Biochemist: The starting design is a 63-residue minibinder against a DUF1254 domain-containing protein from Desulforapulum autotrophicum.

Target: MPSSIAIFFNAVKIDAFGKLCHHKKPTTIEKQNVVRMNRDTLYSNGVFDFDAAPLTINMPDPGQRFMSLQVIFQDHYTVDVVYAPGLQAYTREKVGTRYAYHIFRTLADPQNLDDLKAANTLQDAIKVE

Starting design: DNMEVELFSASEVDRDGNTIRTTSYFVIRDGKRYLRFVDEWTLPNGETRTTTAWMDLEEMLSQ

Structure prediction before any mutation:
């Protein structure tokens, strides 16, 4: 049986064009055991093909704001977690798989428009080379 | 085809002591690909909040 990681990469590999896409709006709150709080996660993500090119990620200095990168490698369920700021380099030889999925999290206060705008600026400052 | 599979789950703690447990899913509905992220937040006082983000992969990947 193929793993859920294999299913995912088989479904997205044709679109691995080495671009980030940012989701800049606050998430929808599910009503199960809800407490309102002034925190939300903004996601940025992309699929990268290491046979096509190596990858360098440079995360900006977020100050006191939480920003992280999680990477799902094609053959692994376990992901690496790296926190901003910093530079991360990935090559086919180092990684050992062709594809990876990069997921960035940037915290924001969804009820504070200036804070949300600052978080969106940090998302746009993530460099992909 | 319709499909939903769990990709990963992870836990992180922010600087204020909030725990964020994320579960992500790959979803196909009516031939379209999505990612769904379910964040479960636990505050230091034990109160919880769940949020869901849907990312339309067709729209996202076409940029």

How does it sit?

Structural biologist: All structures and outcomes here are computed, not measured. The binder lays four strands against the target. Binder L7, F26 and L35 gather around the target's helical F8, binder E12 pairs with target R105, and the fourth strand makes backbone hydrogen bonds to target T28 and E30. Each variant is built on and compared with the reference, the best design so far.

Biochemist: What does T48S do? That fourth-strand threonine hydrogen-bonds to target N33.

Structural biologist: Predicted affinity is essentially unchanged, so the reference stays. Serine finds no lasting partner, which suggests the bond is worth little.

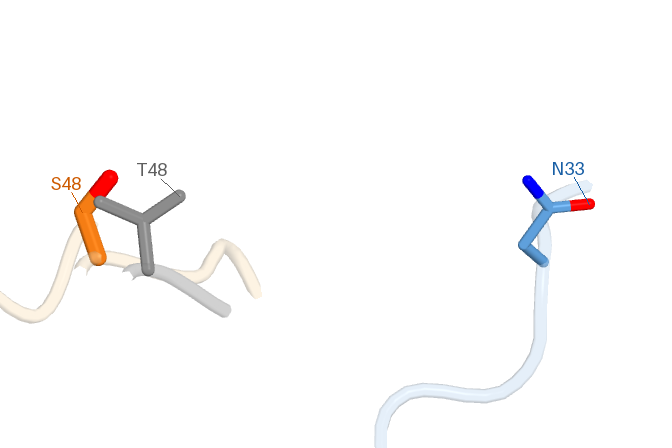
T48S beside target N33, with the old side chain gray, the new one orange and target residues blue. Each close-up shows one of several predicted models, with close polar atoms joined by dashes; the discussion ignores those that don't recur across predictions.

Biochemist: In F26L/Q63K, the second-strand phenylalanine rests on target F8 and A11, and the terminal glutamine's backbone bonds to target K19. What happens?

Structural biologist: The variant is expected to be a much weaker binder, and it cannot be placed reliably. Leucine may cover the target helix poorly, or lysine may repel target K19; the pair doesn't separate these.

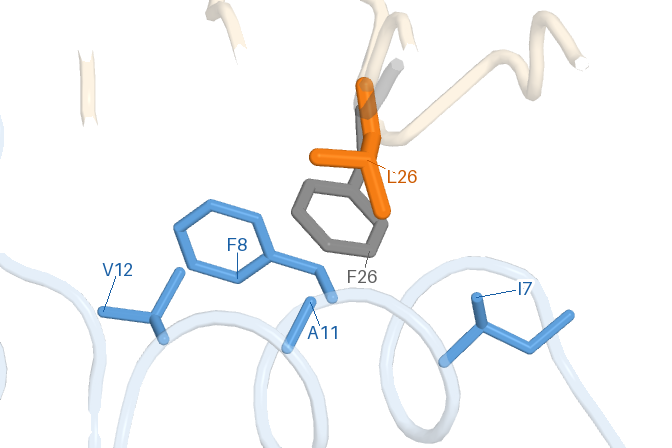
F26L with target I7, F8, A11 and V12.

Biochemist: And D39V/T48R? The third-strand aspartate hydrogen-bonds to target Y43, the threonine to target N33.

Structural biologist: The modelled interaction gets weaker, with no dependable pose. Since serine is tolerated at binder position 48, I suspect arginine's bulk and charge, or the missing aspartate, more than the lost threonine.

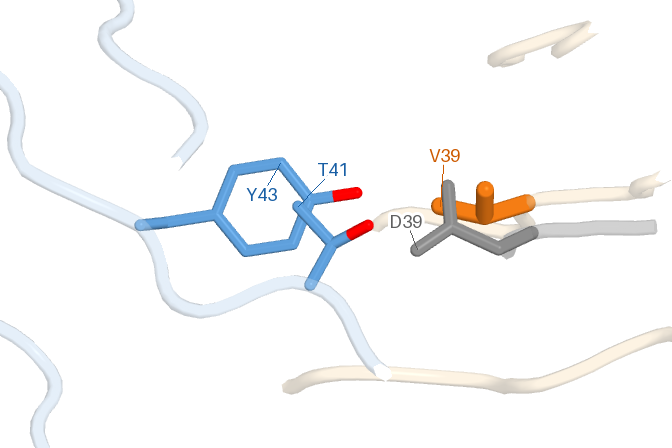
D39V with target T41 and Y43.

Biochemist: F8L/L35N changes the binder's own F8, which lies against target I72 and I103, and its L35, against target F8 and Y101. How does that fare?

Structural biologist: Predicted affinity decreases sharply, and the placement is uncertain. Shrinking one hydrophobic side chain and making another polar probably spoils the nonpolar face, though either could dominate.

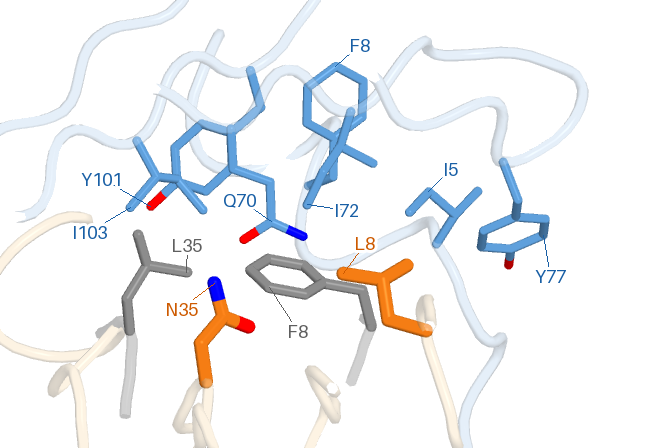
F8L/L35N with target I5, F8, Q70, I72, Y77, Y101 and I103.

Biochemist: What about N18Q/F37Y? Binder N18 only grazes target R39, while F37, on the third strand, contacts target Y43 and I103.

Structural biologist: It is inferior by the score. There is no trustworthy pose to inspect, but burying a hydroxyl near target I103 could be costly. The glutamine may also contribute.

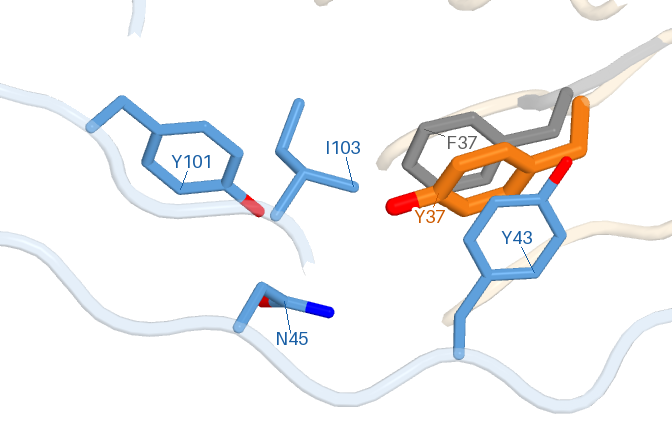
F37Y, laid onto the earlier design's pose, with target Y43, N45, Y101 and I103.

Biochemist: N18Q/F26S repeats that edit near target R39 and replaces the ring on target F8 and A11. What follows?

Structural biologist: It is predicted to bind more weakly, again without a settled position. Both variants lacking binder F26 suffer, consistent with the target helix favoring a broad ring, but neither isolates it.

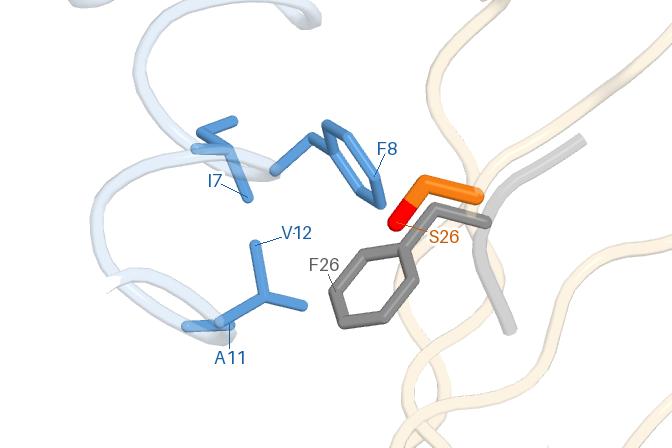
F26S, laid onto the earlier design's pose, with target I7, F8, A11 and V12.

Biochemist: A53S/M55L is on the fourth strand, where alanine meets target T27 and Y43, and methionine target H23 and N45. The result?

Structural biologist: Predicted affinity increases, and this becomes the reference. Serine stays against target T27, and leucine contacts target H23 and Y43. Elsewhere, binder F8 trades target I103 for V79, binder A10 also reaches V79, and binder D39 loses its bond to target Y43. The branched leucine may seat the sheet better, but the credit belongs to the pair.

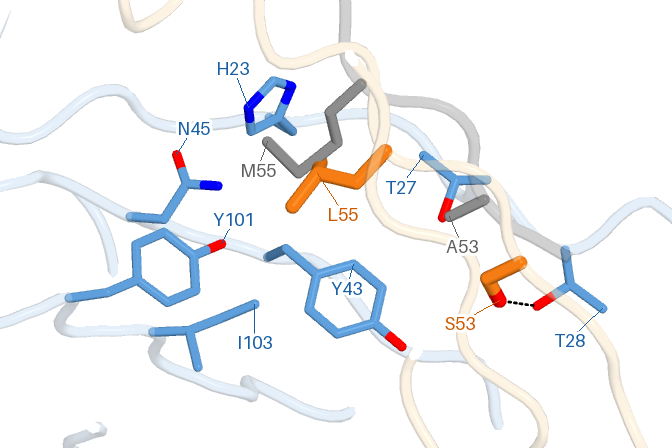
A53S/M55L with target H23, T27, T28, Y43, N45, Y101 and I103.

Biochemist: In the binder's helix, L57 skims target F8, N45 and Y101, and L61 leans on target V12 and D15. What does L57I/L61E do?

Structural biologist: The modelled interaction gets far weaker, and no reliable arrangement emerges. Glutamate would bring negative charge beside target D15, and isoleucine suits a helix less well than leucine, so either might be responsible.

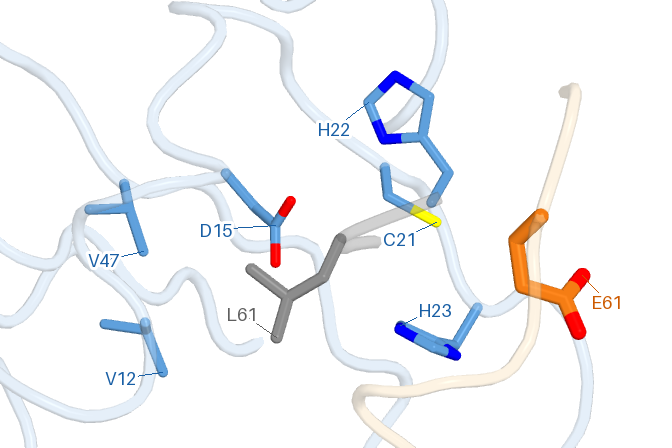
L61E, laid onto the earlier design's pose, with target V12, D15, C21, H22, H23 and V47.

Biochemist: And M3F/L55A? The first-strand methionine touches target I7, and the leucine target H23 and Y43.

Structural biologist: That variant is far inferior by the score. Phenylalanine still touches target I7, but alanine keeps only Y43. The binder shifts, losing fourth-strand backbone bonds to target E30 and Q32. A gap left by leucine is a plausible cause, though the added ring could also move the sheet.

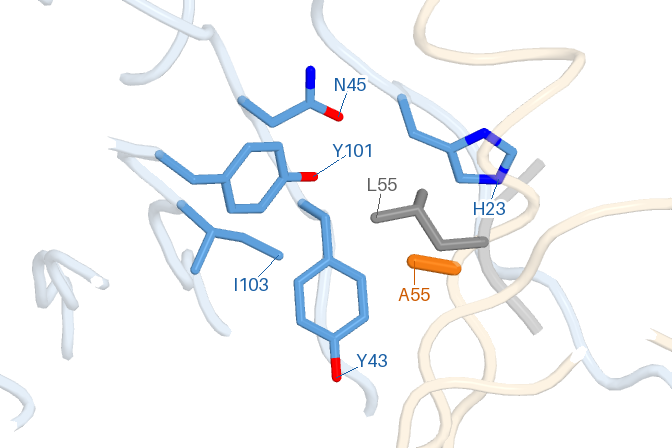
L55A with target H23, Y43, N45, Y101 and I103.

Biochemist: What does F37L do alone, replacing the ring against target Y43 and I103?

Structural biologist: It is predicted to bind more tightly and is carried forward. Leucine keeps only the contact with target Y43, but binder D39 regains its hydrogen bond to that tyrosine, and binder W54 gains a backbone bond to target T27. A smaller hydrophobic residue may let its neighbors settle closer, which would also fit the earlier tyrosine result.

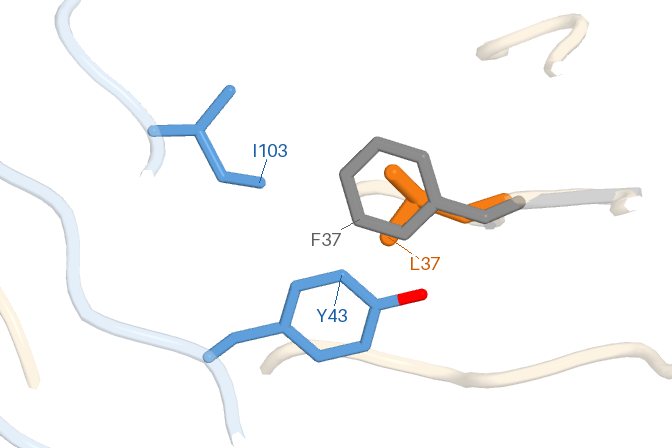
F37L with target Y43 and I103.

Biochemist: Binder A10, in the first strand, sits against target V79. How about A10P?

Structural biologist: Predicted affinity decreases steeply. Proline keeps that contact, but binder E12 loses a hydrogen bond to target Q70, and binder T50 its backbone pairing with target Q32. Proline lacks an amide hydrogen and restricts the backbone, so it probably distorts the sheet.

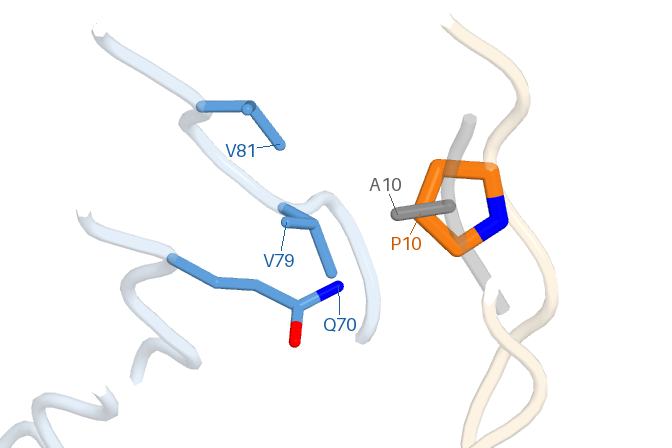
A10P with target Q70, V79 and V81.

Biochemist: Binder E12 lies on target F66 and Y83, hydrogen-bonds to S68 and Q70, and forms a salt bridge with R105. What happens with E12D?

Structural biologist: It is predicted to bind much more weakly. Aspartate retains the salt bridge and bonds to target Y83, but the bonds to S68 and Q70 go. Charge alone seems insufficient; glutamate's extra methylene apparently supplies the reach.

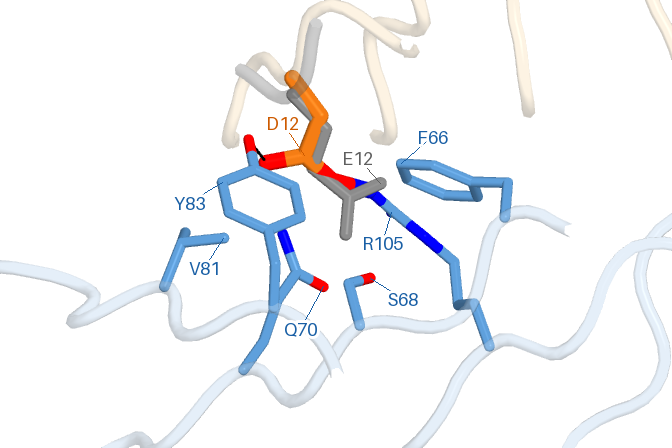
E12D with target F66, S68, Q70, V81, Y83 and R105.

Biochemist: And E6K/S24G? Binder E6 bonds through its backbone to target S4, while S24, on the second strand, has no consistent target partner.

Structural biologist: The modelled interaction gets stronger, and both edits enter the reference. Lysine keeps the backbone bond, and glycine has no steady partner either. Farther off, binder L43 gains target V35, binder L61 meets V12, and binder R49 bonds to the backbone of R39, while binder W54 loses its bond to T27. The contacts at the edited positions don't explain the gain.

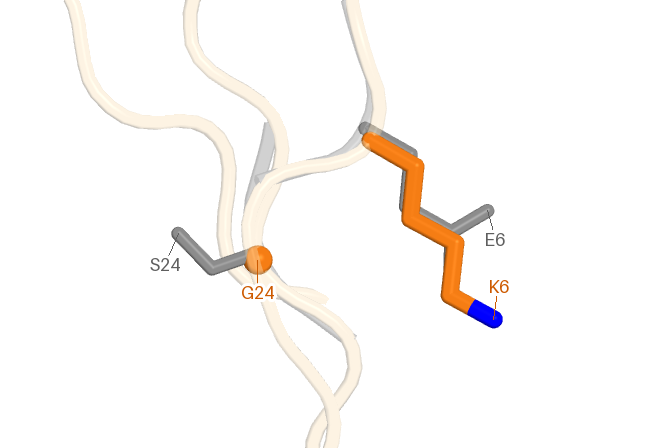
E6K/S24G, with no target residue near enough to be drawn.

Biochemist: Binder F8 now rests on target I72 and V79. What does F8Y change?

Structural biologist: The variant is about level by the score, so phenylalanine stays. Tyrosine preserves both contacts and adds a hydrogen bond to target Q70, which perhaps only repays the cost of stripping water from the hydroxyl.

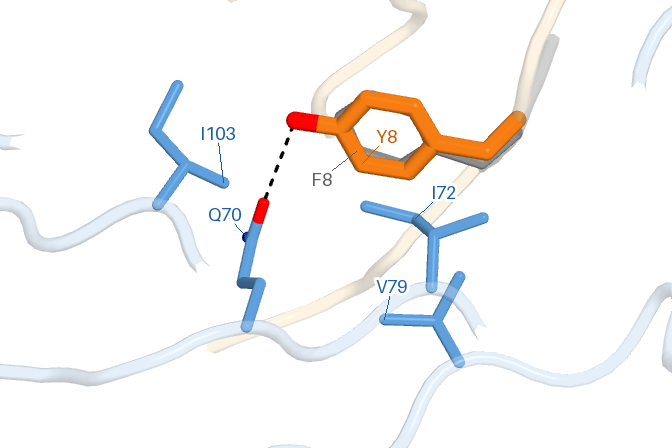
F8Y with target Q70, I72, V79 and I103.

Biochemist: In T22V/Q63E, the second-strand threonine hydrogen-bonds to target R105, and the glutamine lies along target K19. How does it do?

Structural biologist: It is expected to be a far weaker binder. Both new residues merely brush those partners, and glutamate forms no salt bridge. Binder I20 also loses target R105, and binder E12 its bond to Q70. Removing the hydroxyl may unsettle that polar network, although the terminal edit cannot be excluded.

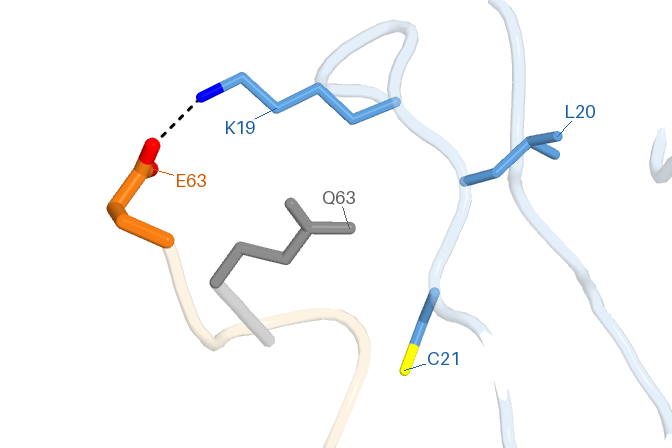
Q63E with target K19, L20 and C21.

Biochemist: What about W41Y, where the third-strand tryptophan spans target M37 and L107?

Structural biologist: The modelled interaction gets much weaker. Tyrosine holds target M37 and hydrogen-bonds to T41, but loses L107. The new bond apparently cannot replace the indole's wider hydrophobic surface.

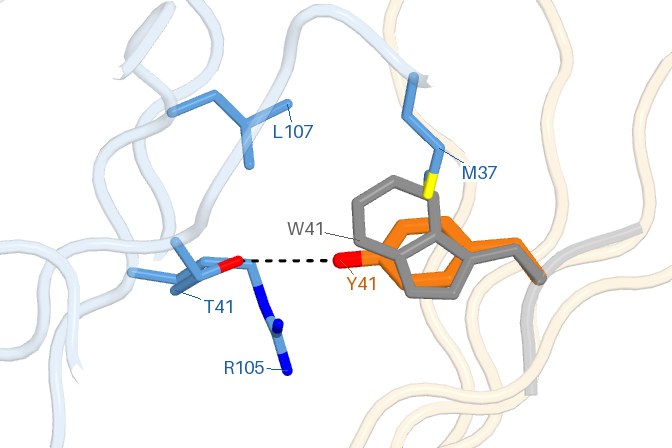
W41Y with target M37, T41, R105 and L107.

Biochemist: M3Q/E12V replaces the methionine on target I7 and the glutamate bonded to target S68, Q70 and R105. What is predicted?

Structural biologist: Predicted affinity decreases. Glutamine hardly reaches target I7, and valine touches target F66 and Y83 without any polar bonds. As with aspartate, an incomplete network is a likely cause, though here the other edit may share the blame.

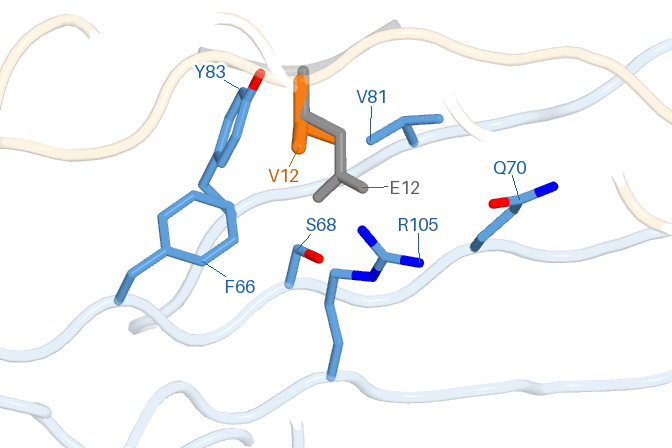
E12V with target F66, S68, Q70, V81, Y83 and R105.

Biochemist: And Q63M by itself, at the terminus beside target K19?

Structural biologist: It is predicted to bind about as tightly, and the reference is unchanged. Methionine makes only glancing contact with target F17 and K19, so the glutamine side chain seems dispensable.

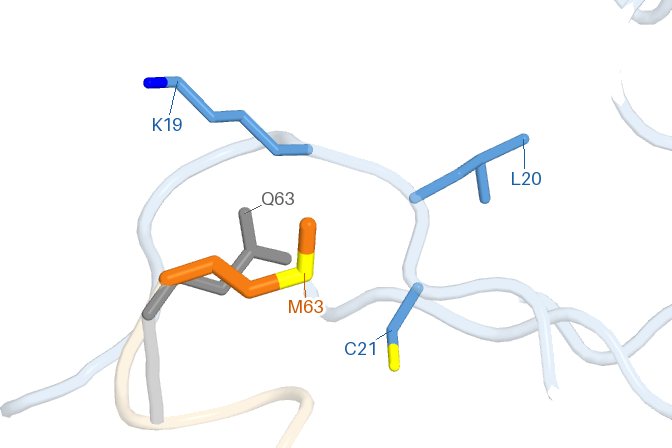
Q63M with target K19, L20 and C21.

Biochemist: What of S11P/T48S? The first-strand serine lightly touches target V81 and Y83, and the threonine now just grazes target N33.

Structural biologist: This one is inferior by the score. Proline keeps those faint contacts, the new serine skims target V34, and binder R49 loses target N33. T48S alone is neutral in the starting design, so proline straining the strand is the likelier cause.

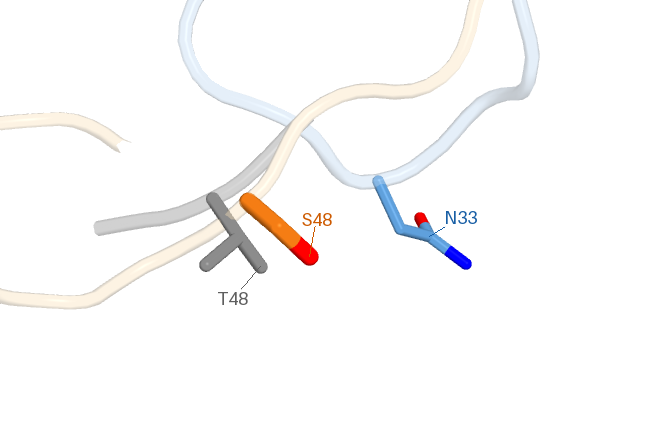
T48S with target N33.

Biochemist: Which design is best overall?

Structural biologist: The one carrying E6K/S24G/F37L/A53S/M55L. It is predicted to bind far more tightly than the start, with a confidently modelled interface.

Final design: DNMEVKLFSASEVDRDGNTIRTTGYFVIRDGKRYLRLVDEWTLPNGETRTTTSWLDLEEMLSQ

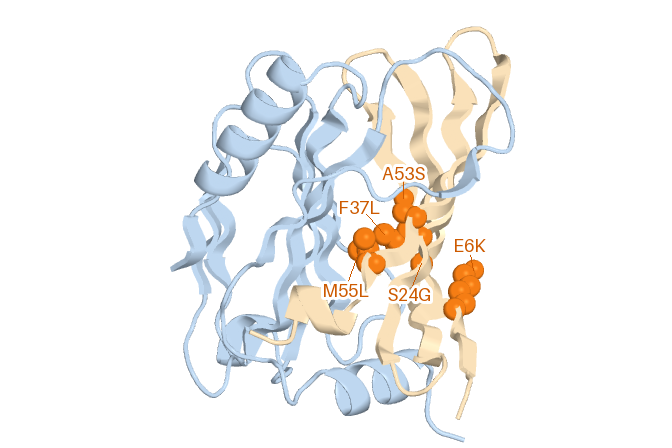
The whole final complex, with the target pale blue, the binder pale orange and side chains that differ from the start as orange spheres.

Biochemist: So what does this target want from a binder?

Structural biologist: The predictions favor an undistorted sheet with a well-placed polar anchor: glutamate at binder position 12, long enough to join target S68, Q70 and R105. Binder T22 and D39 also engage that arginine and seem worth keeping, though the evidence comes from paired edits.

Around the anchor, they favor hydrophobic side chains of particular sizes. Binder position 41 prefers tryptophan across target M37 and L107, whereas position 37 prefers leucine to phenylalanine beside target Y43. Serine at 53 with leucine at 55 suits the fourth strand, which pairs with the target's backbone. Binder position 8 accepts phenylalanine or tyrosine. Paired edits also suggest retaining binder F26, L35 and L61 against the target helix.

Binder positions 48 and 63 tolerate serine and methionine respectively, although every variant placing a charge there, always alongside another edit, fares worse. The predictions argue against proline in the first strand, shortening binder E12, and giving up hydrophobic coverage for an extra hydrogen bond.